The target is a TfoX N-terminal domain-containing protein from Actinomycetes.

Target sequence: MDVLLLDRLRALFAGRTDVVEKPMVGGRSFVVDGRMCCGATTGGLMVRVGRAGRDAALAEPHVQPLRMGRRTVAAFVVVAPEAVADDDDLAAWVRRAEDSLRG

Starting minibinder, 92 residues: HLSLKEKIKRFLERELGVDADALIKKLWERIPELNGEYFVFEITDADGKRRRVTVYLAREDGKRRADVFIEPAGSNPDELDDDNLEFFSDDD

Here is the predicted structure of the unmutated complex.
């Protein structure tokens, strides 16, 4: 797990009463209003993009499906750490994740 | 504090509306032998719908963790739906 990425996510969600940080296999997740939103994993930033947003997200560089064993988790992608090294890029992916919770 | 076993049992009973004692017993008989494997079960819920339960179990940093998915039985076998995903750990 990327500890620096985790700390950056904690900073983005600082002060939010609607967000709960939870451990998961392979990382830590941030649950927004009871729905898993994003997280820091060994593979990078886990992001809910919704089933409708999946193809567009996977077309971007350094984005891969989230896998649990040989199966994919349809609503999520993993963005490699180098693709979110810039704070603006990280914030944009988190905003995309939060937007997906409404749709 | 609830055990990992009891946490998973309560989740399954809440989401499926059925007594999960037998399912939990079968799962726990296999846990000492497993790390990083999936258990897949099919069960009829209280509404008569066939459900597929996937349990991913792993030990990380000396702690046991479980990711549990509940899906319609006819869903895509190569994908997991996150609508009924829940995470459990010995340390929470």
């Amino acid at each position: 797990m990327d500890v620096l990425l985790l700390d950056r996510l904690r900073a983005l969600f600082a002060g939010r009463t609607d967000v709960v940080e939870k451990p998961m296999v392979g990382g830590r997740s941030f649950v927004v209003d009871g729905r898993m939103c994003c997280g820091a994993t060994t593979g990078g930033l886990m992001v809910r993009v919704g089933r409708a947003g999946r193809d567009a997200a996977l077309a971007e560089p350094h984005v891969q499906p989230l896998r649990m064993g040989r199966r994919t988790v349809a609503a999520f992608v993993v963005v490699a750490p180098e693709a979110v090294a810039d704070d603006d890029d990280l914030a944009a992916w988190v905003r995309r994740a939060e937007d997906s919770l409404r749709g | 504090h609830l055990s990992l076993k009891e946490k998973i049992k309560r989740f399954l009973e809440r989401e499926l509306g059925v007594d999960a004692d037998a399912l939990i017993k079968k799962l726990w008989e296999r846990i000492p032998e497993l790390n990083g494997e999936y258990f897949v079960f099919e069960i009829t819920d209280a509404d008569g719908k066939r459900r597929r339960v996937t349990v991913y179990l792993a030990r990380e940093d000396g702690k046991r963790r479980a990711d549990v998915f509940i899906e319609p039985a006819g869903s895509n076998p190569d994908e997991l739906d996150d609508d009924n995903l829940e995470f459990f750990s010995d340390d929470d």

All structures and binding outcomes here, however plausible, are computed predictions and not measurements.

Round 1 models the binder swaps Y56K, on strand 2, and E79R, in a loop, and together they appear to impair binding. One trades an aromatic ring for a positive charge, and the other reverses a negative charge. Neither the starting design nor the variant can be placed reliably on the target, so contacts cannot explain the decline. Both swaps are dropped.

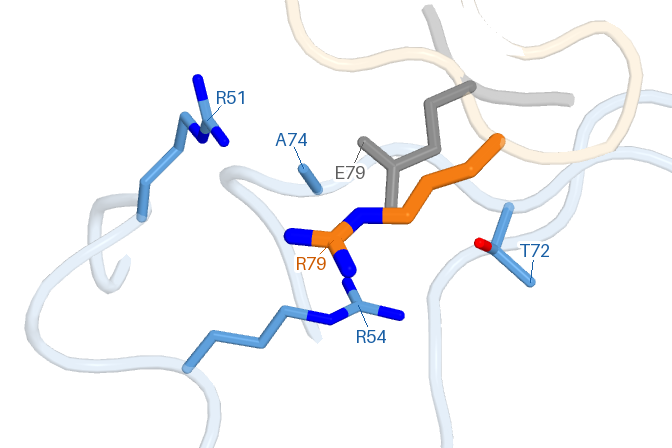
E79R near target R51, R54, T72 and A74, with the old side chain in gray, the new one in orange and target residues in blue. Here and below, any dashes link polar atoms that lie close in one sampled model; the discussion ignores those that don't recur across predictions.

In round 2, the predicted affinity of the variant with W28S on helix 2 and R50K on strand 2 comes out about even with the starting design. The first swap removes a large aromatic group, while the second preserves a positive charge. There is still no trustworthy binding arrangement to interpret, and we stay with the starting sequence.

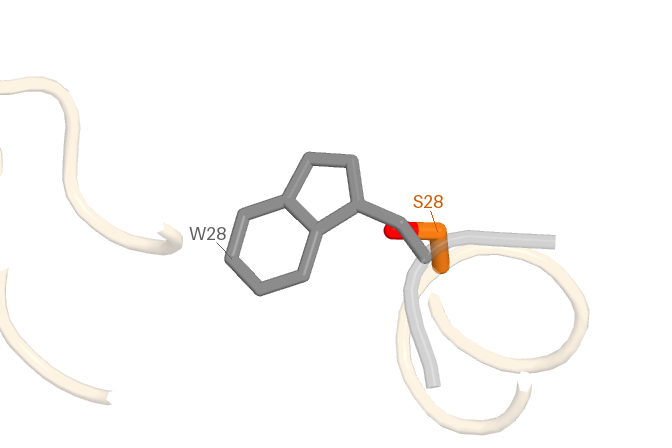
W28S, with no target residue close enough to draw.

Round 3 combines R65K on strand 3 with F87H on strand 4, and predicted recognition of the target improves. The binder now settles into a definite position. Its K65 rests against target V25, while H87 lies against target K22, M24 and M36 and hydrogen-bonds to target S29. Histidine offers a flat ring, as phenylalanine does, but adds polar nitrogens, which may suit this partly polar patch. We cannot divide the credit between the swaps, and both are carried forward.

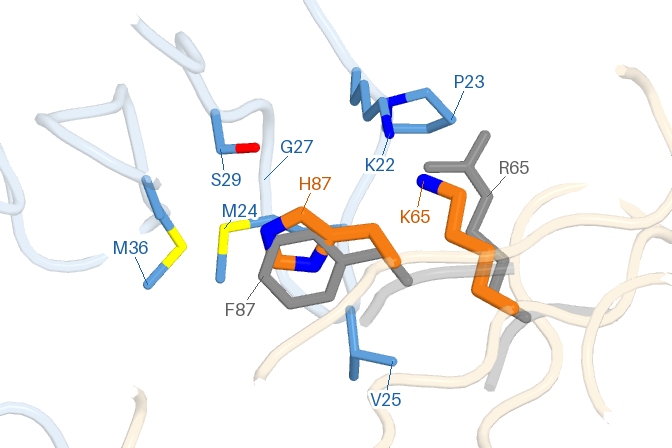
F87H and R65K with target K22, P23, M24, V25, G27, S29 and M36.

Round 4 sets S89Y, on strand 4, against the best design so far: the variant is predicted to bind more weakly. Serine only grazes target P23, whereas tyrosine packs against it. Binder E71 also gains a salt bridge, and the backbone of E79 a hydrogen bond, both to target R71. These additions do not explain the loss, a reminder that more contacts need not mean a better design. S89 stays.

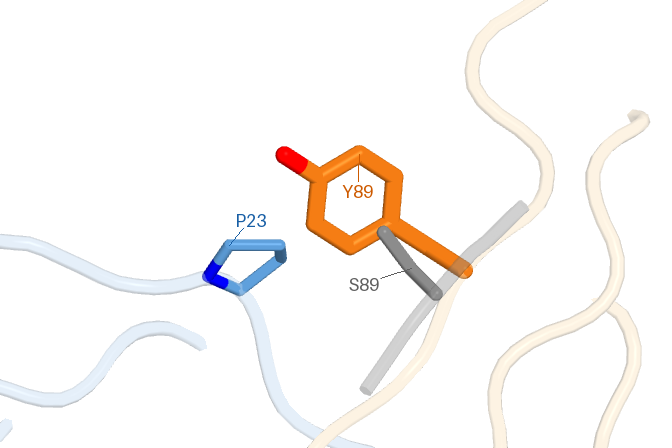
S89Y beside target P23.

In round 5, the binder with the loop swap L85R is a comparable predicted hit to the best design so far. Leucine sits against target M36, while arginine merely brushes M36 and its neighbors. Salt bridges to target K22 and R48 disappear, but binder D67 and F69 now reach target M68, and binder D82 meets M36. The gains and losses may roughly cancel, and L85 is retained.

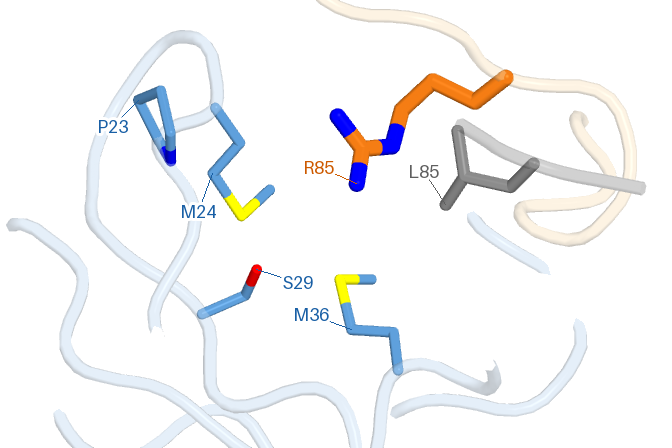
L85R with target P23, M24, S29 and M36.

Round 6 brings the loop swap D82P, and computed affinity for the target improves. Aspartate forms a salt bridge with target R48 and touches target F76. Proline gives up that bridge and nestles against the target's hydrophobic M36, V73 and F76. Elsewhere, binder D67 and F69 gain packing, while K65, L80 and L85 lose some. Proline's nonpolar ring also restricts the backbone, so it may hold the loop in a shape that fits this patch. D82P is carried forward.

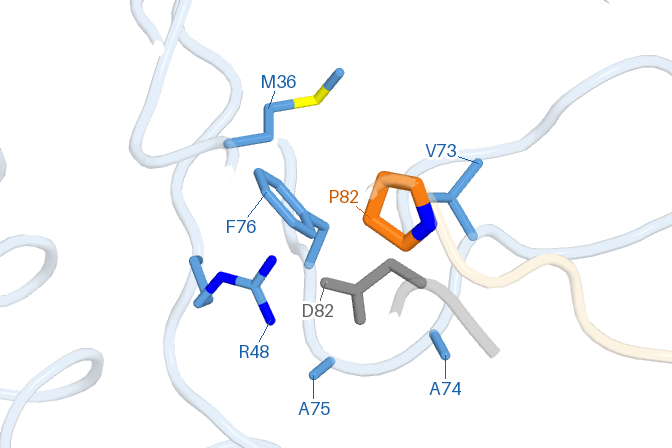
D82P with target M36, R48, V73, A74, A75 and F76.

What is modeled in round 7 is K5R on helix 1 with Y38S on strand 1, and the pair appears to enhance binding. Binder position 5 makes no lasting contact with either side chain. Y38 lies against target R71, whereas the small serine only skims target M68, and binder E71 gains a salt bridge to R71. Removing the ring may free that arginine to find a charged partner, although neither swap is tested alone. Both are kept.

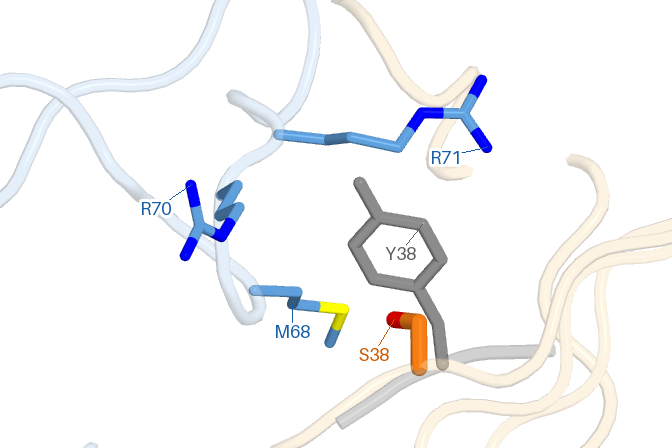
Y38S with target M68, R70 and R71.

In round 8, the predicted affinity of the variant with A66G and D67H, both on strand 3, comes out far behind the best design so far. Glycine loses alanine's faint contact with target V25. Histidine preserves aspartate's packing against target M24 and V25 and its hydrogen bond to the V25 backbone, and adds target M68. Farther away, binder P82 and D83 let go of target M36. Glycine may loosen the strand, or histidine may be too bulky, but the contacts do not settle the cause. Neither swap is kept.

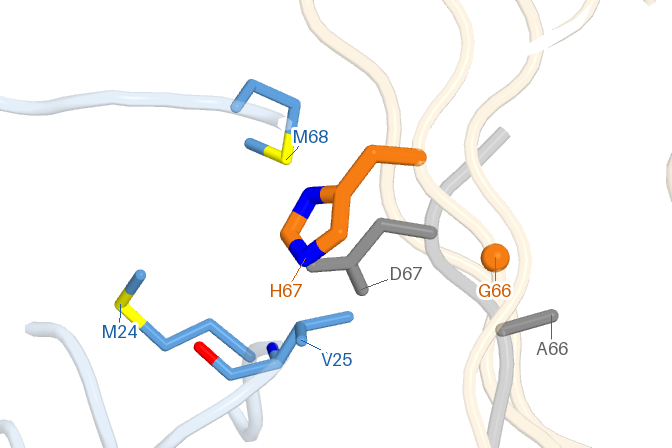
D67H and A66G with target M24, V25 and M68.

Round 9 pairs D67V with P82I, and modeled recognition is far poorer than in the best design so far. Valine touches target V25 and M68, but its side chain cannot hydrogen-bond to the V25 backbone. Isoleucine loses proline's seat on target M36, V73 and F76, and only just reaches V73 and A75. Either change could be responsible, since each disturbs a different part of the interface. Both are discarded.

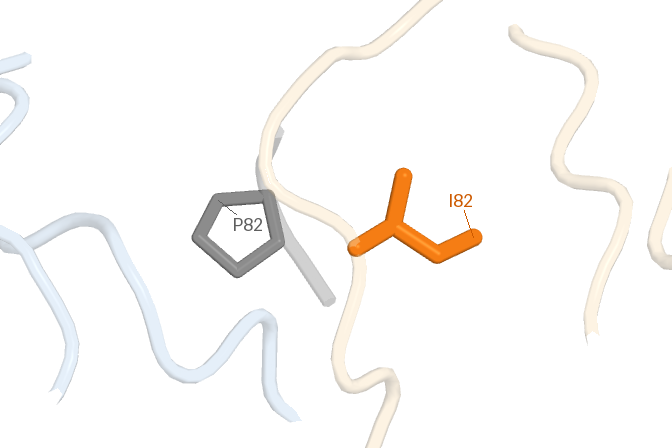
P82I, with the old binder laid onto the new pose and no target residue near enough to draw.

Round 10 compares D67N with the best design so far: the two are expected to bind about equally. Asparagine keeps the hydrogen bond to the backbone of target V25 and the packing against that residue, while exchanging target M24 for M68. This suggests that a compact hydrogen-bonding side chain matters more here than a negative charge. Binder P82 and D83 again lose target M36, so that loss alone is unlikely to explain round 8. D67 stays.

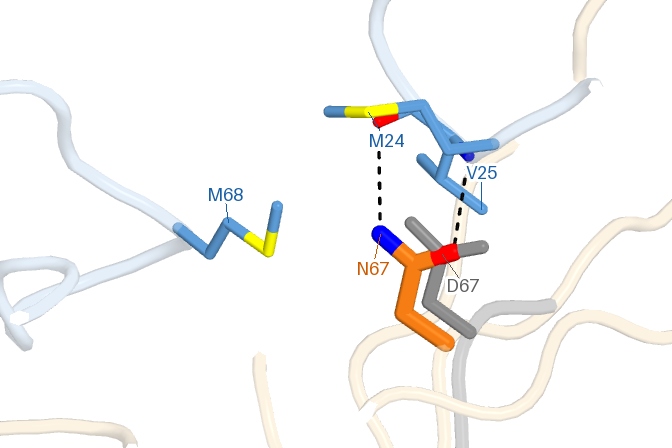
D67N with target M24, V25 and M68.

In round 11, the binder with the loop swap L80D is a far weaker predicted hit. Leucine packs against target M68 and R71, while its backbone hydrogen-bonds to the backbone of target T72 and A74. Aspartate makes no stable contact. The binder shifts, and its neighboring P77, D78 and E79 lose their backbone hydrogen bonds to target R71 and T72. Leucine probably anchors this whole stretch, a job for which a short, charged side chain is poorly suited. L80 is retained.

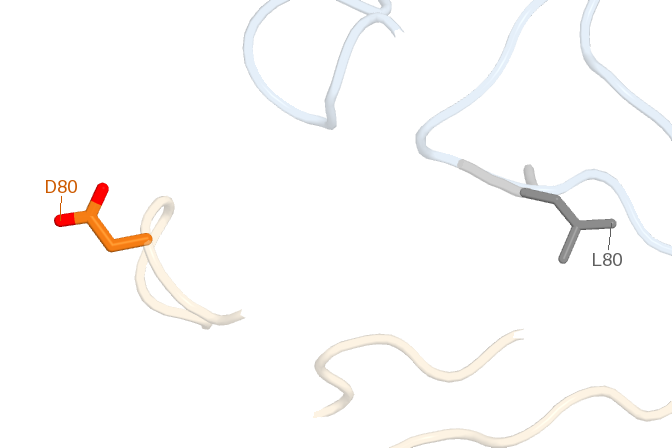
L80D, with the old binder superimposed on the new pose and no target residue within drawing range.

Round 12 introduces A66S on strand 3, and predicted affinity is about maintained. Alanine and serine both make only glancing contact with target V25, so the added hydroxyl seems to find no useful partner and to cause no obstruction. The swap is not carried forward.

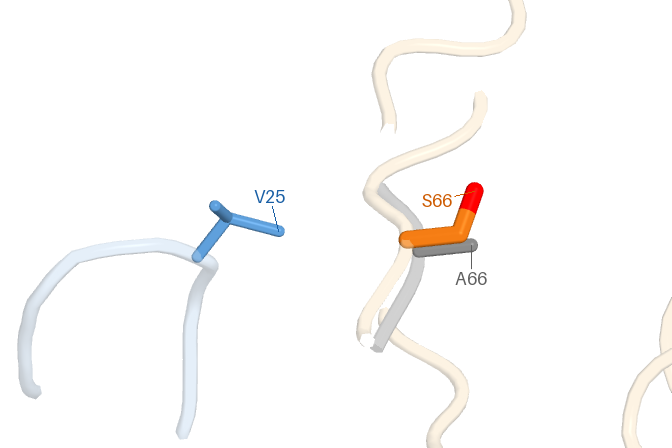
A66S beside target V25.

Round 13 models the loop swaps P77A and L80E, which appear to impair binding severely. The hydrogen bond from the P77 backbone to target R71 vanishes, as do the contacts of L80, and both new residues just brush target R51. The binder shifts again, and a new salt bridge from its D81 to target R48 does not rescue it. Losing proline may contribute, but the resemblance to round 11 suggests that an acid at position 80 unseats the loop even when it is longer. Both swaps are dropped.

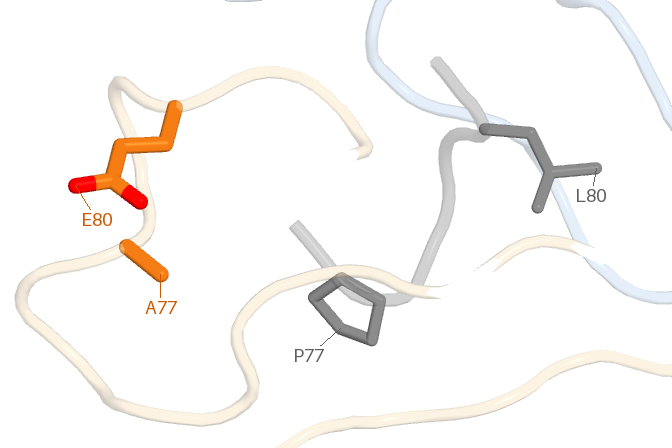
L80E and P77A, with the old binder laid onto the new pose and no target residue close enough to show.

In round 14, the computed affinity of the P82D variant comes out behind the best design so far. The restored aspartate touches target M36, V73 and F76, just as proline does, and regains the salt bridge with target R48. Binder E79 adds a bridge to target R54, while D83 loses its hydrogen bond to the target M36 backbone. Because the packing partners are unchanged, proline's advantage here and in round 6 may lie in shaping the loop. P82 stays.

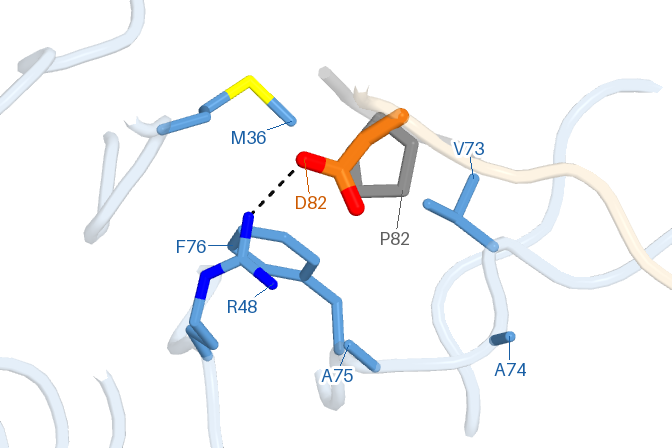
P82D with target M36, R48, V73, A74, A75 and F76.

Round 15 makes the loop swap N84S, and predicted recognition improves over the best design so far. Neither asparagine nor serine holds a steady contact with the target. Elsewhere, binder E60 now packs against target V25, and binder P82 against target A74. The benefit is presumably indirect, perhaps because a smaller residue lets the loop settle more comfortably. N84S is carried forward.

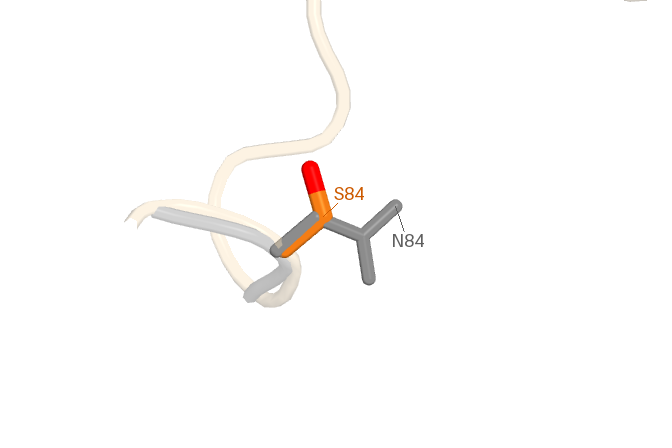
N84S, with no target residue near enough to show.

Round 16 sets D67L against the best design so far: the variant is predicted to bind much more weakly. Leucine lies against target M24, V25 and M68, which looks like a sensible hydrophobic match, but the hydrogen bond to the V25 backbone is gone. Binder F69, D83 and H87 also lose contacts. Leucine is close in shape to the tolerated asparagine, so this single swap suggests that position 67 needs a polar tip even among greasy neighbors. D67 is retained.

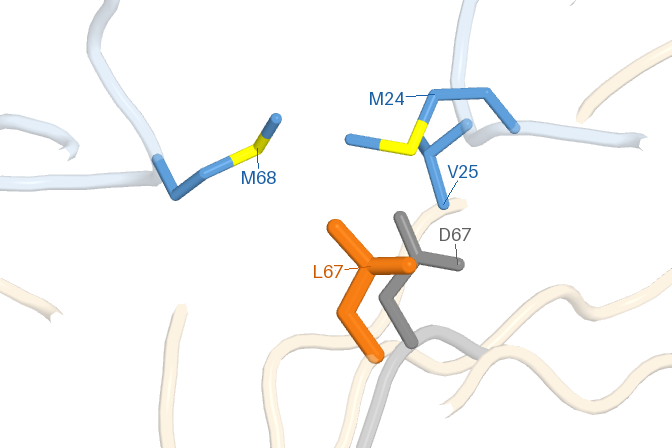
D67L with target M24, V25 and M68.

In round 17, the binder with the loop swaps L80V and D83N is a weaker predicted hit. Valine preserves the backbone pairing with target T72 and A74, but leans on target V73 in place of M68 and R71. D83 forms salt bridges with target R35 and R48 and hydrogen-bonds to the target M36 backbone, whereas asparagine offers only a hydrogen bond to R48. Shorter reach and lost charge are both plausible costs, and this round cannot separate them. Neither swap is kept.

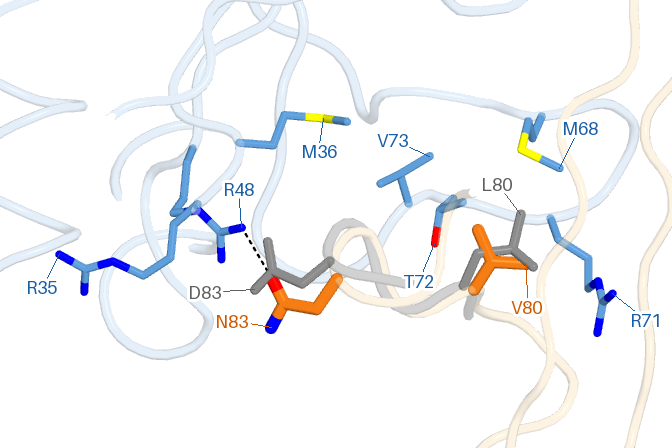
L80V and D83N with target R35, M36, R48, M68, R71, T72 and V73.

Round 18 brings A58W on strand 2, and computed affinity worsens. Alanine scarcely reaches target V25, while tryptophan covers target M24 and V25. Binder Y56 and L80 gain contacts too, but E60 and D67 lose their packing against V25, and E60 loses a hydrogen bond to the backbone of target G26. The large ring seems to displace neighbors that already serve this patch well. A58 stays.

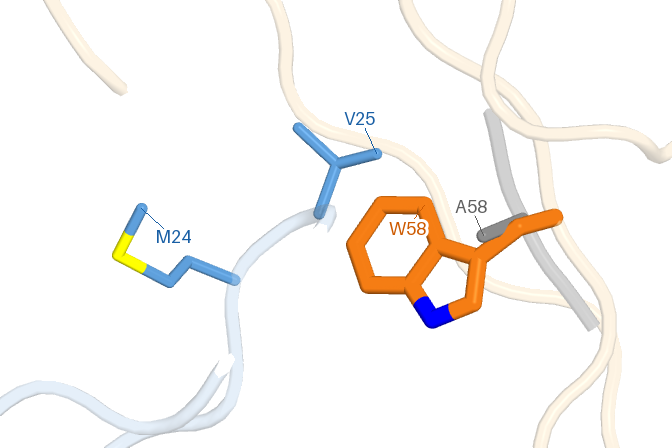
A58W with target M24 and V25, the old binder laid onto the new pose.

The overall best design is the one from round 15, carrying K5R, Y38S, R65K, D82P, N84S and F87H. It is predicted to bind far better than the starting design, and its interface is modeled with confidence.

Final sequence: HLSLREKIKRFLERELGVDADALIKKLWERIPELNGESFVFEITDADGKRRRVTVYLAREDGKRKADVFIEPAGSNPDELDPDSLEHFSDDD

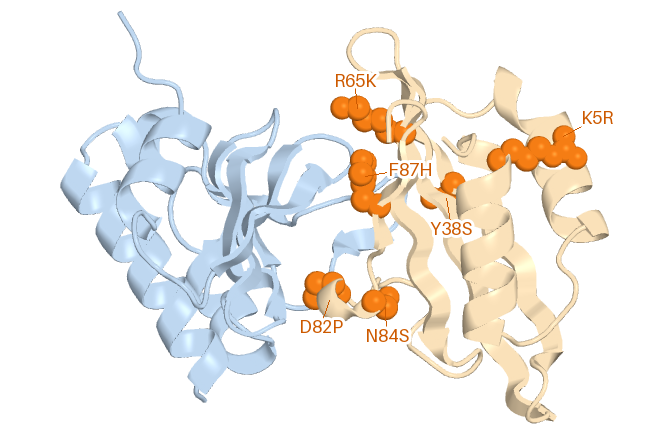
The whole final complex, with the target in pale blue, the binder in pale orange and side chains that differ from the start as orange spheres.

The predictions favor a binder whose loop runs along target residues 71 to 76, held by backbone hydrogen bonds from binder P77, D78 and L80. They favor leucine at binder position 80, reaching target M68 and R71, and proline at 82, against target V73, A74 and F76. Acidic side chains flank this hydrophobic center: binder E79 pairs with target R51, and D83 with target R35 and R48, although neither position is tested alone. Serine is preferred to asparagine at 84, apparently for indirect reasons.

The binder's strands cover target P23 to G26 and M68, using the rings of Y56, F69 and H87 together with E60 and D67. Position 67 does best with a compact polar side chain, aspartate or asparagine, that hydrogen-bonds to the backbone of target V25. A small residue at binder position 38 may leave room for target R71, which hydrogen-bonds to binder T54 in the final model. The predictions disfavor an acid at binder position 80, a purely hydrophobic side chain at 67, aspartate in place of proline at 82, and large aromatic rings at 58 or 89, even where those rings add contacts.